# Side-chain changes in a nanobody designed against a Microbispora lipoprotein

Target sequence: MTNTTRARLSGAGLLAAALLLAGCTGGGRADPAHRSPVPLPSPTSSKQDISEANLAYLWPLTVDHGTIECLPSDNAVFVAPDGTTYALNDRAEKAGHPPITPIRAKGSGGGYISLGALLSTTLNLCGKG

Starting nanobody sequence: QVKLEESGGGLVQAGGSLRLSCAASGSISSINLMGWFRQAPGKEREFVADIFLGNGSTYYADSVKGRFTIYRDNYKNTVYLQMNSLKPEDTAVYYCNAFDLSKFKLYWGQGTQVTVSS

Computed backbone of the complex, before any changes:
């Protein structure tokens, strides 16, 4: 094999090309930062439809859509596709809505995904009714 | 634009402690939720903790409850994660995130490595 130049070209080309390819592969496929929320319209009432696409990585439920509502006294609730109205906060639980635990999603580490973004979005409705 | 800058990661022995910081800068007036996710090699990014910037309410993954505490500095737009009683399974890249409720945008930091040796 008289390809000493080919081996050096392969090394130099591999160095530059491999680094670029490795960087692209590592960043793009396992990168949750590229999964962006789809914007919700600005709320115009105390009630709004919402889906998994709107919260992306922050979506905390096993169902993929439903309706969020801020009821009087800042009771935050989620109406699931089956029609069940779940409590999103302690006020709503005290008002008699069932806990949302049965439809909470778990992350890959086994713990429940935070309700934080869903609750925050729901409480933003409270001034709009 | 919002920029998130994490710091405080490093190598620590099991049972030890670290404090992570996440400083937010830029157009941050409508950021209402900040938190931490982590990603171990070959695993999906998982929730760790978050805090509502309005009322200070906090949420924790079950795996970190009682060991980790999230809190904020009202004047520095900085959120901290105090990690105590660290275990080898806490080894991961920790990512700060921020949610802009008015724009419906999720921002991520670059990540800071936490390595817990046994």
């Amino acid at each position: 094999m008289t390809n000493t130049t080919r081996a050096r070209l392969s090394g130099a080309g591999l160095l530059a090309a491999a680094l670029l390819l490795a960087g692209c592969t590592g960043g793009g496929r396992a990168d949750p930062a590229h999964r962006s929320p789809v914007p919700l319209p600005s709320p115009t009432s105390s009630k709004q439809d919402i889906s998994e696409a709107n919260l992306a990585y922050l979506w905390p439920l096993t169902v993929d859509h439903g309706t969020i509502e801020c009821l009087p006294s800042d009771n935050a609730v989620f109406v699931a596709p089956d029609g069940t109205t779940y409590a999103l906060n302690d006020r709503a639980e005290k008002a008699g809505h069932p806990p949302i635990t049965p439809i909470r999603a778990k992350g890959s580490g086994g713990g429940y995904i935070s309700l934080g973004a869903l609750l925050s979005t729901t409480l933003n409705l409270c001034g709009k009714g | 634009q919002v920029k998130l800058e994490e710091s405080g990661g490093g190598l620590v022995q099991a049972g030890g402690s670290l404090r992570l910081s996440c400083a937010a800068s830029g157009s941050i007036s409508s950021i209402n939720l900040m938190g931490w996710f982590r990603q171990a090699p070959g695993k999906e990014r998982e929730f760790v903790a978050d805090i509502f910037l309005g009322n200070g309410s906090t949420y924790y993954a079950d795996s970190v409850k009682g060991r980790f505490t999230i809190y904020r500095d009202n004047y520095k737009n900085t959120v901290y994660l105090q990690m105590n009683s660290l275990k080898p399974e806490d080894t991961a890249v920790y990512y700060c995130n921020a949610f802009d409720l008015s724009k419906f945008k999720l921002y991520w930091g670059q990540g800071t490595q936490v390595t817990v040796s046994s």

The target is a putative lipoprotein signal peptide-containing protein from Microbispora, or possibly one domain of it. The site combines a loop stretch from Pro37 to Leu40, the segment from Asn54 to Leu58, and a loop leading through Ser114 into a helix that runs to Asn124. The nanobody meets it with all three CDRs and several framework residues. Numbering is sequential along each chain and follows no antibody scheme.

All structures and shifts in binding are computed predictions that no measurement has confirmed. Each mutant is made from, and compared with, the best design so far, called the working design.

## 1. F52L, F104W and K105E

Together, F52L, F104W and K105E are predicted to be beneficial. In CDR3, Trp104 keeps the phenylalanine's contacts with target Pro39, Leu40, Asn54, Leu55 and Thr121, reaches Pro37, and adds hydrogen bonds to the backbone of Val38 and Asn54. In CDR2, Leu52 retains target Gly116 and Leu119 but releases Ser120, while Glu105 in CDR3 makes no lasting contact. The larger, hydrogen-bonding indole plausibly helps, although its share is not isolated. All three changes are carried forward.

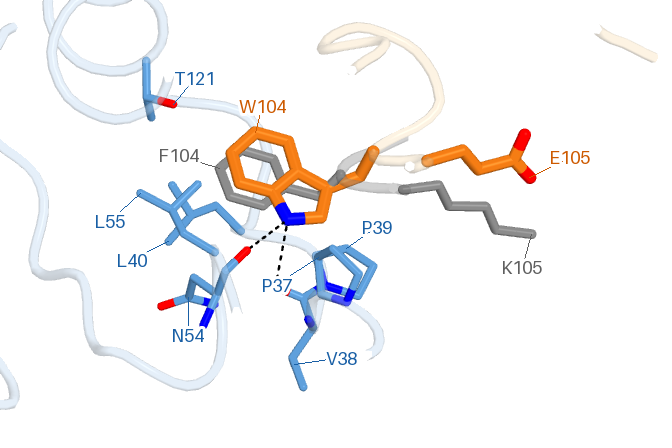
F104W and K105E are shown near target Pro37 to Leu40, Asn54, Leu55 and Thr121, with old side chains gray, new ones orange and target residues blue. The close-ups each come from a single predicted structure, whose polar contacts are dashed; only those that persist from model to model count as bonds in the text.

## 2. Y59L, W104F and L106M

The mutant carrying Y59L, W104F and L106M is predicted to bind much more weakly. It cannot be placed reliably on the target, so its contacts are unknown. The changes disturb CDR2 Tyr59 against target Ser114 and Gly116, the hydrogen-bonding Trp104, and CDR3 Leu106 against target Pro37 and Leu58. Their effects cannot be separated, and none is kept.

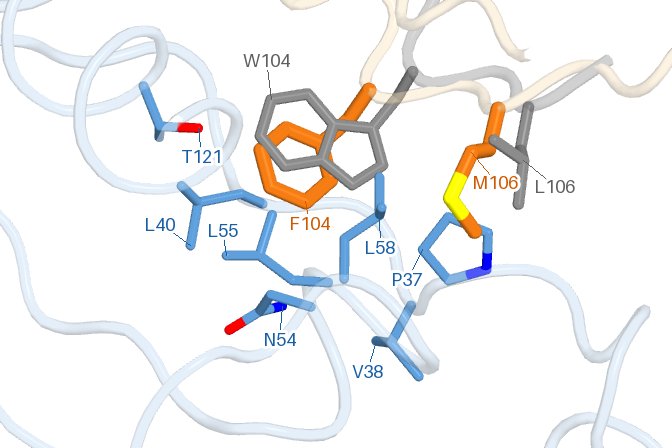
W104F and L106M are shown with target Pro37, Val38, Leu40, Leu55 and Leu58.

## 3. L106F

With L106F alone, computed binding goes up sharply. The leucine lies against target Pro37 and Leu58, and the phenylalanine extends this contact to Leu55 and Tyr57. A broad, nonpolar ring appears to fill this hydrophobic patch more completely. Binder Leu52 also picks up target Ser120, and Phe106 joins the working design.

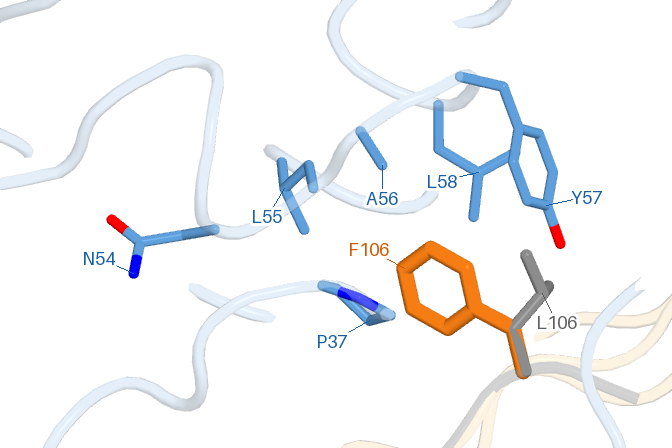
L106F is shown with target Pro37 and Asn54 to Leu58.

## 4. N32G, K103T and F106V

Combining N32G, K103T and F106V is predicted to be deleterious. Val106 holds only target Pro37, giving up Leu55, Tyr57 and Leu58, and the nanobody settles differently. CDR1 position 32 grazes target Ser120 before and after, and CDR3 position 103 has no stable contact in either form. The lost ring is the likeliest cause, though it is not isolated here. The changes are dropped.

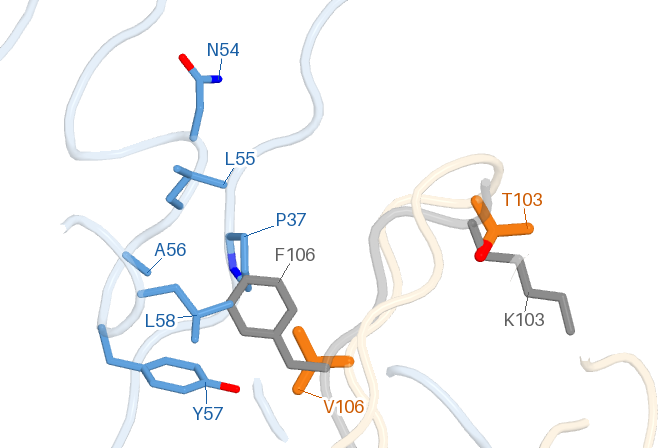
F106V and K103T are shown with target Pro37 and Asn54 to Leu58.

## 5. Y59D

Y59D is predicted to weaken binding. The tyrosine covers target Ser114, Leu115 and Gly116, whereas the aspartate forms a salt bridge with target Arg104. The nanobody moves, and its Phe99 leaves target Leu58. An ion pair seems a poor exchange for a ring lying over the start of the helix, and Tyr59 stays.

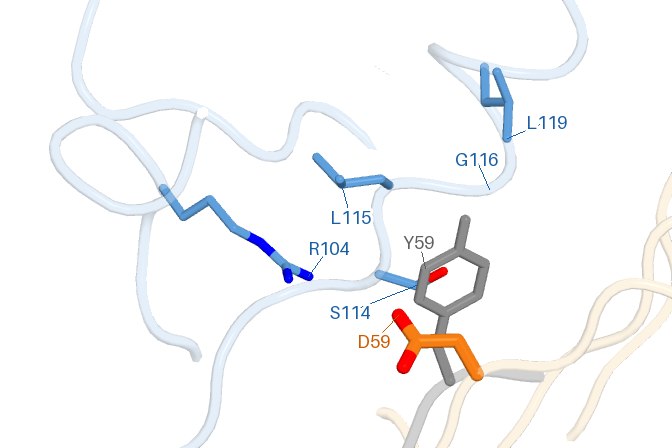
Y59D is shown with target Arg104, Ser114 to Gly116 and Leu119.

## 6. S57T

Computed binding goes up with S57T. The CDR2 serine has no persistent contact, while the threonine just reaches target Leu119, perhaps through its added methyl group. The nanobody also repositions, and its Glu46, Asp62 and Phe99 lose contacts with target Gly109, Gly111 and Leu58, respectively. The contacts therefore explain the gain only in part. Thr57 is carried forward.

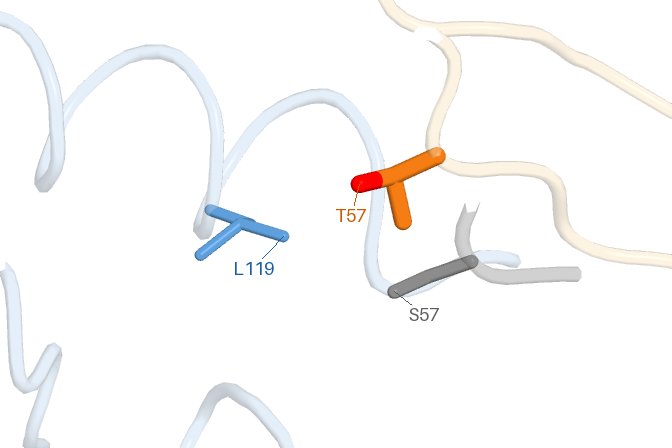
S57T is shown beside target Leu119.

## 7. F106V

On its own, F106V is predicted to be strongly deleterious. No dependable binding mode emerges once the ring spanning target Pro37, Leu55, Tyr57 and Leu58 is removed. A short, branched valine probably cannot bridge these residues, which agrees with its reduced reach in mutant 4. Phe106 is retained.

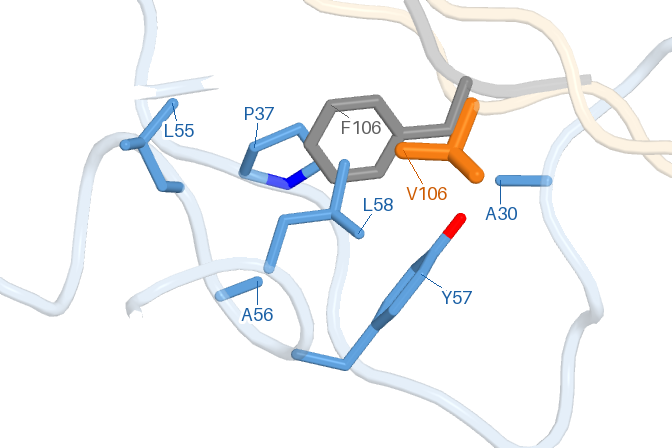
F106V, laid onto the earlier design's pose, is shown with target Pro37 and Leu55 to Leu58.

## 8. L101Y and F106Y

The pair L101Y and F106Y is predicted to bind more weakly. In CDR3, Leu101 rests against target Thr121 and Asn124, but Tyr101 only brushes Asn124. Tyr106 gains a hydrogen bond to the backbone of target Leu55 and loses Tyr57. The nanobody is displaced, and its Phe99 comes away from target Leu55 and Ala117. The new bond apparently fails to offset the lost packing. Either tyrosine could be responsible, and neither is kept.

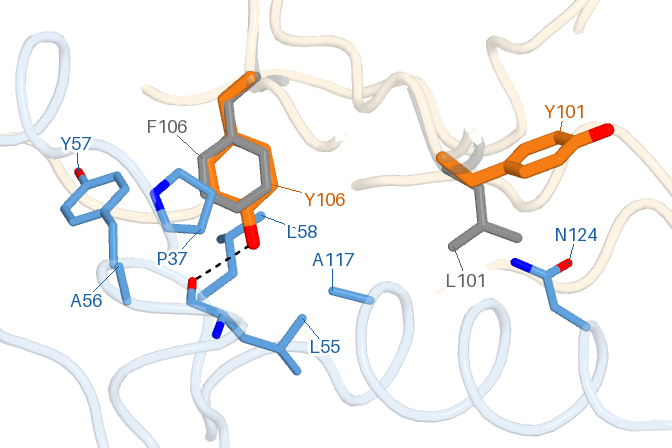
F106Y and L101Y are shown with target Pro37, Leu55 to Leu58, Ala117 and Asn124.

## 9. Y59T

Computed binding falls steeply with Y59T. Tyr59 now spans target Ser114, Leu115, Gly116 and Leu119, of which threonine keeps only Ser114. The nanobody reorients and gains some contacts elsewhere, but its Leu52 parts from target Leu119 and Ser120. As with aspartate, a small side chain seems unable to cover this surface, so the tyrosine remains.

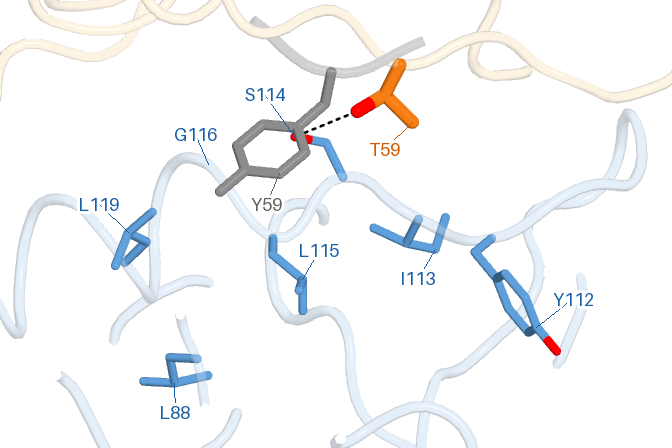
Y59T is shown with target Leu88, Tyr112 to Gly116 and Leu119.

## 10. S102K

S102K is predicted to be neutral. Neither residue at this CDR3 position engages the target consistently, which probably explains why a long, charged side chain is tolerated. Binder Phe99 loses target Ala117 without evident cost. The working design is unchanged.

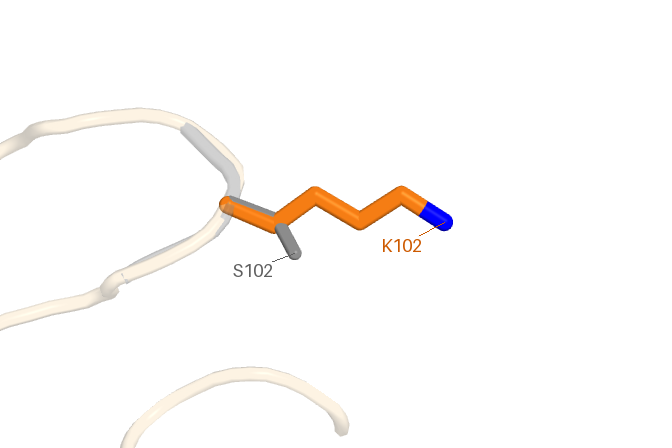
S102K is shown, with no target residue close enough to be drawn.

## 11. L52W

The L52W mutant is predicted to bind far more weakly. Leucine sits against target Gly116, Leu119 and Ser120, while the tryptophan yields no trustworthy model of the complex. Phenylalanine fits here in the starting design, so the larger indole may exceed the room beside the helix. Leu52 stays.

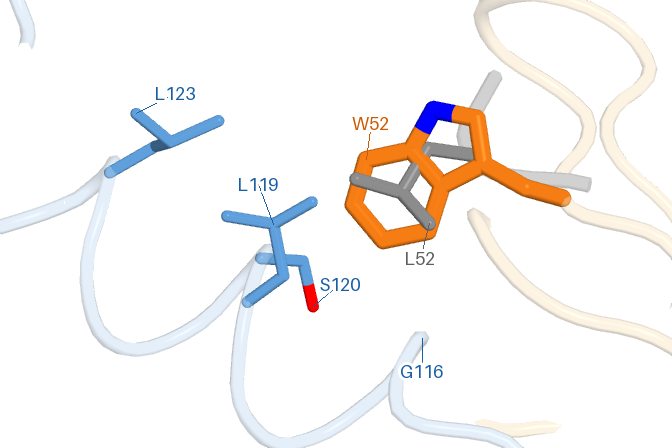
L52W is shown with target Gly116, Leu119, Ser120 and Leu123.

## 12. I28T

I28T leaves computed binding essentially unchanged. This CDR1 position has no regular target partner as either isoleucine or threonine, so its polarity seems to matter little. The hydrogen bond from binder Asn32 to target Ser120 disappears, suggesting that it contributes little. The change is not adopted.

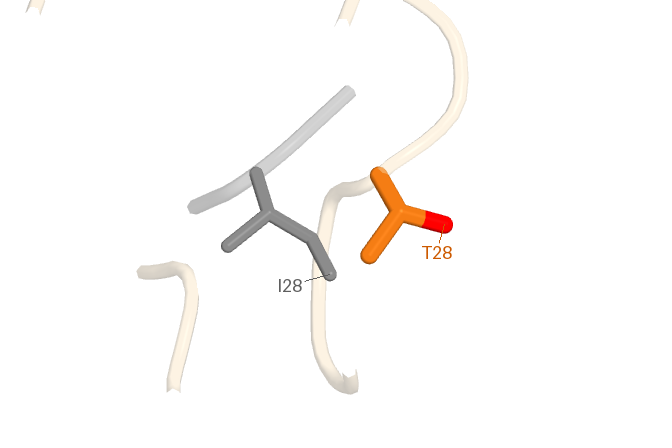
I28T is shown, with no target residue near enough to appear.

## 13. N32G and D50E

N32G with D50E is predicted to be highly deleterious. Gly32 gives up the hydrogen bond to target Ser120. In CDR2, Glu50 preserves the aspartate's bond to target Ser114 and adds one to the backbone of Gly116. However, binder Leu33, Leu52 and Phe99 lose target Gly116, Ser120 and Ala117, respectively. The longer acid may crowd the helix away from these neighbors, although the changes are not separated. Both are discarded.

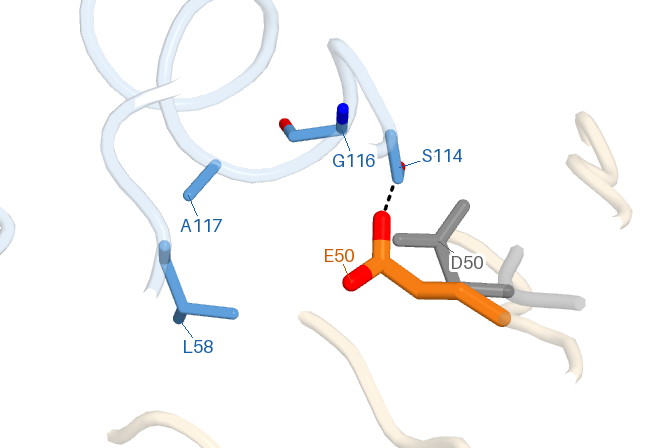
D50E is shown with target Leu58, Ser114, Gly116 and Ala117.

## 14. N32G and N55T

Paired with N55T, N32G is predicted to be beneficial. Gly32 again forfeits the bond to target Ser120, and CDR2 position 55 only skims target Leu123 in either form. The nanobody adjusts, with its Leu101 gaining target Ser120 and releasing Asn124. These contacts offer no clear reason for the gain, but the result points toward D50E as the liability in mutant 13. Both changes enter the working design.

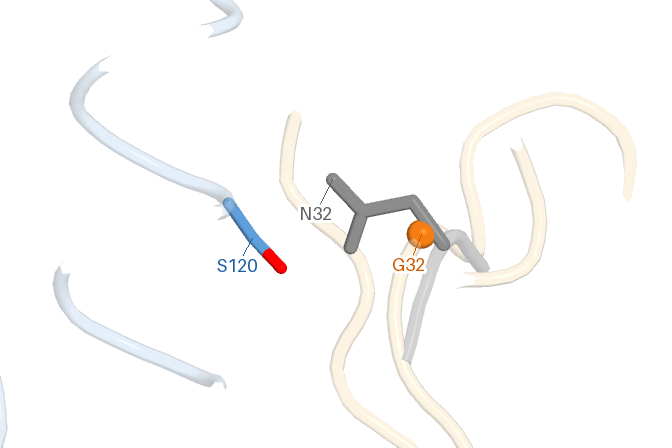
N32G is shown beside target Ser120.

## 15. K103E, E105A and F106V

Computed binding drops heavily with K103E, E105A and F106V, and the mutant has no credible placement. Binder positions 103 and 105 have no sustained contacts to lose, whereas Phe106 bridges target Pro37, Leu55, Tyr57 and Leu58. F106V alone behaves the same way in mutant 7, so it could account for the result. None of the changes is kept.

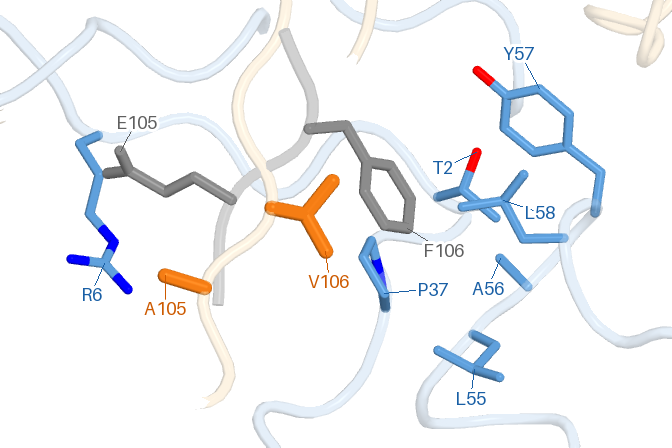
F106V and E105A are shown with target Pro37 and Leu55 to Leu58.

## 16. L52H

L52H is predicted to weaken binding greatly. Histidine keeps target Ser120 but loses Gly116 and Leu119, and framework Glu44 separates from target Ser108. The polar imidazole is probably a poor partner for the nonpolar helix surface that leucine and phenylalanine both cover. The working design keeps Leu52.

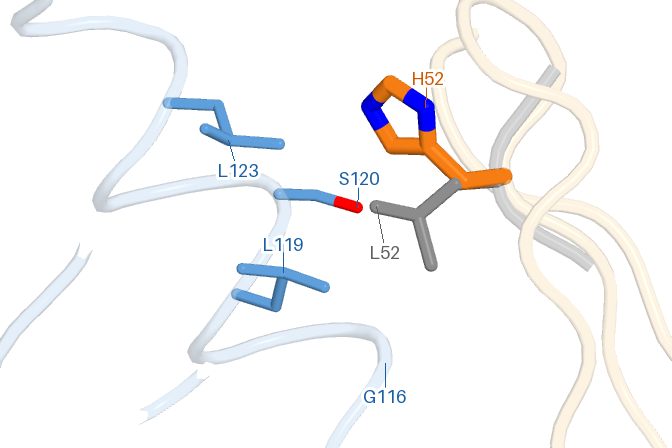
L52H is shown with target Gly116, Leu119, Ser120 and Leu123.

## 17. L33F and L52I

The mutant with L33F and L52I is predicted to bind much more weakly. In CDR1, Phe33 adds target Leu58 to the leucine's contacts with Gly116 and Ala117, while Ile52 loses target Ser120. The nanobody sits differently, and its Phe99 leaves target Ala117. Extra bulk at 33 or altered branching at 52 may spoil the close fit to the helix. Neither is isolated, and neither is adopted.

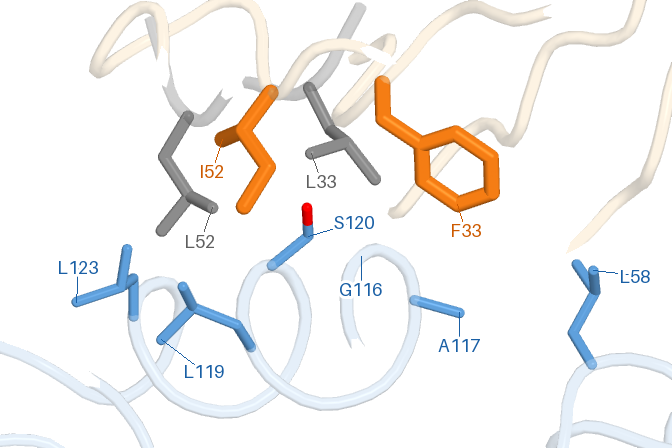
L52I and L33F are shown with target Leu58, Gly116, Ala117, Leu119, Ser120 and Leu123.

## The final design and what the target favors

The best design is mutant 14, which carries N32G, F52L, N55T, S57T, F104W, K105E and L106F. It is predicted to bind much more tightly than the starting nanobody, and its interface is modelled with confidence.

Final nanobody sequence: QVKLEESGGGLVQAGGSLRLSCAASGSISSIGLMGWFRQAPGKEREFVADILLGTGTTYYADSVKGRFTIYRDNYKNTVYLQMNSLKPEDTAVYYCNAFDLSKWEFYWGQGTQVTVSS

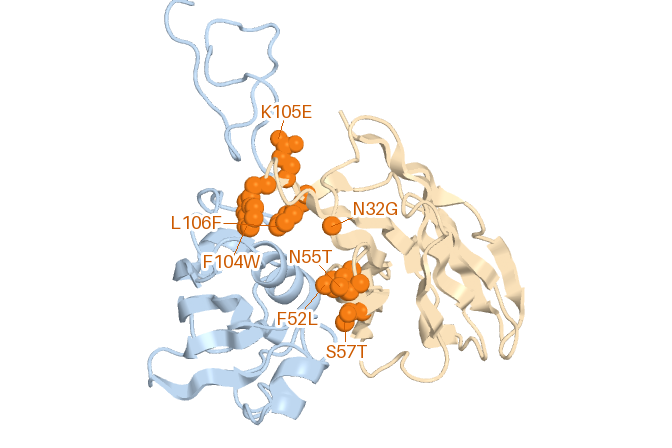
The whole final complex is shown with the target pale blue, the binder pale orange and the side chains that differ from the start as orange spheres.

The predictions favor large aromatic side chains in CDR3. Phe106 has the clearest support, covering target Pro37, Leu55, Tyr57 and Leu58 more fully than leucine or valine. Trp104 combines packing with hydrogen bonds to the target backbone at Val38 and Asn54, although it is never tested alone. Binder Phe99 and framework Phe37 and Trp108 extend this aromatic surface.

Along the target helix, the predictions favor the broad ring of binder Tyr59, a medium-sized nonpolar Leu52 and a threonine at 57, all meeting target Leu119. Binder Leu33 and Leu101 also lie against the helix, and the short Asp50 hydrogen-bonds to target Ser114. Binder positions 28 and 102 tolerate the changes tried, and the hydrogen bond from Asn32 appears dispensable.

The predictions disfavor valine at binder position 106, small polar residues at 59, and tryptophan or histidine at 52. D50E, L33F, L52I, L101Y and F106Y also warrant caution, though each appears only in combination. Above all, the computed results argue against trading close nonpolar packing for an added hydrogen bond or salt bridge.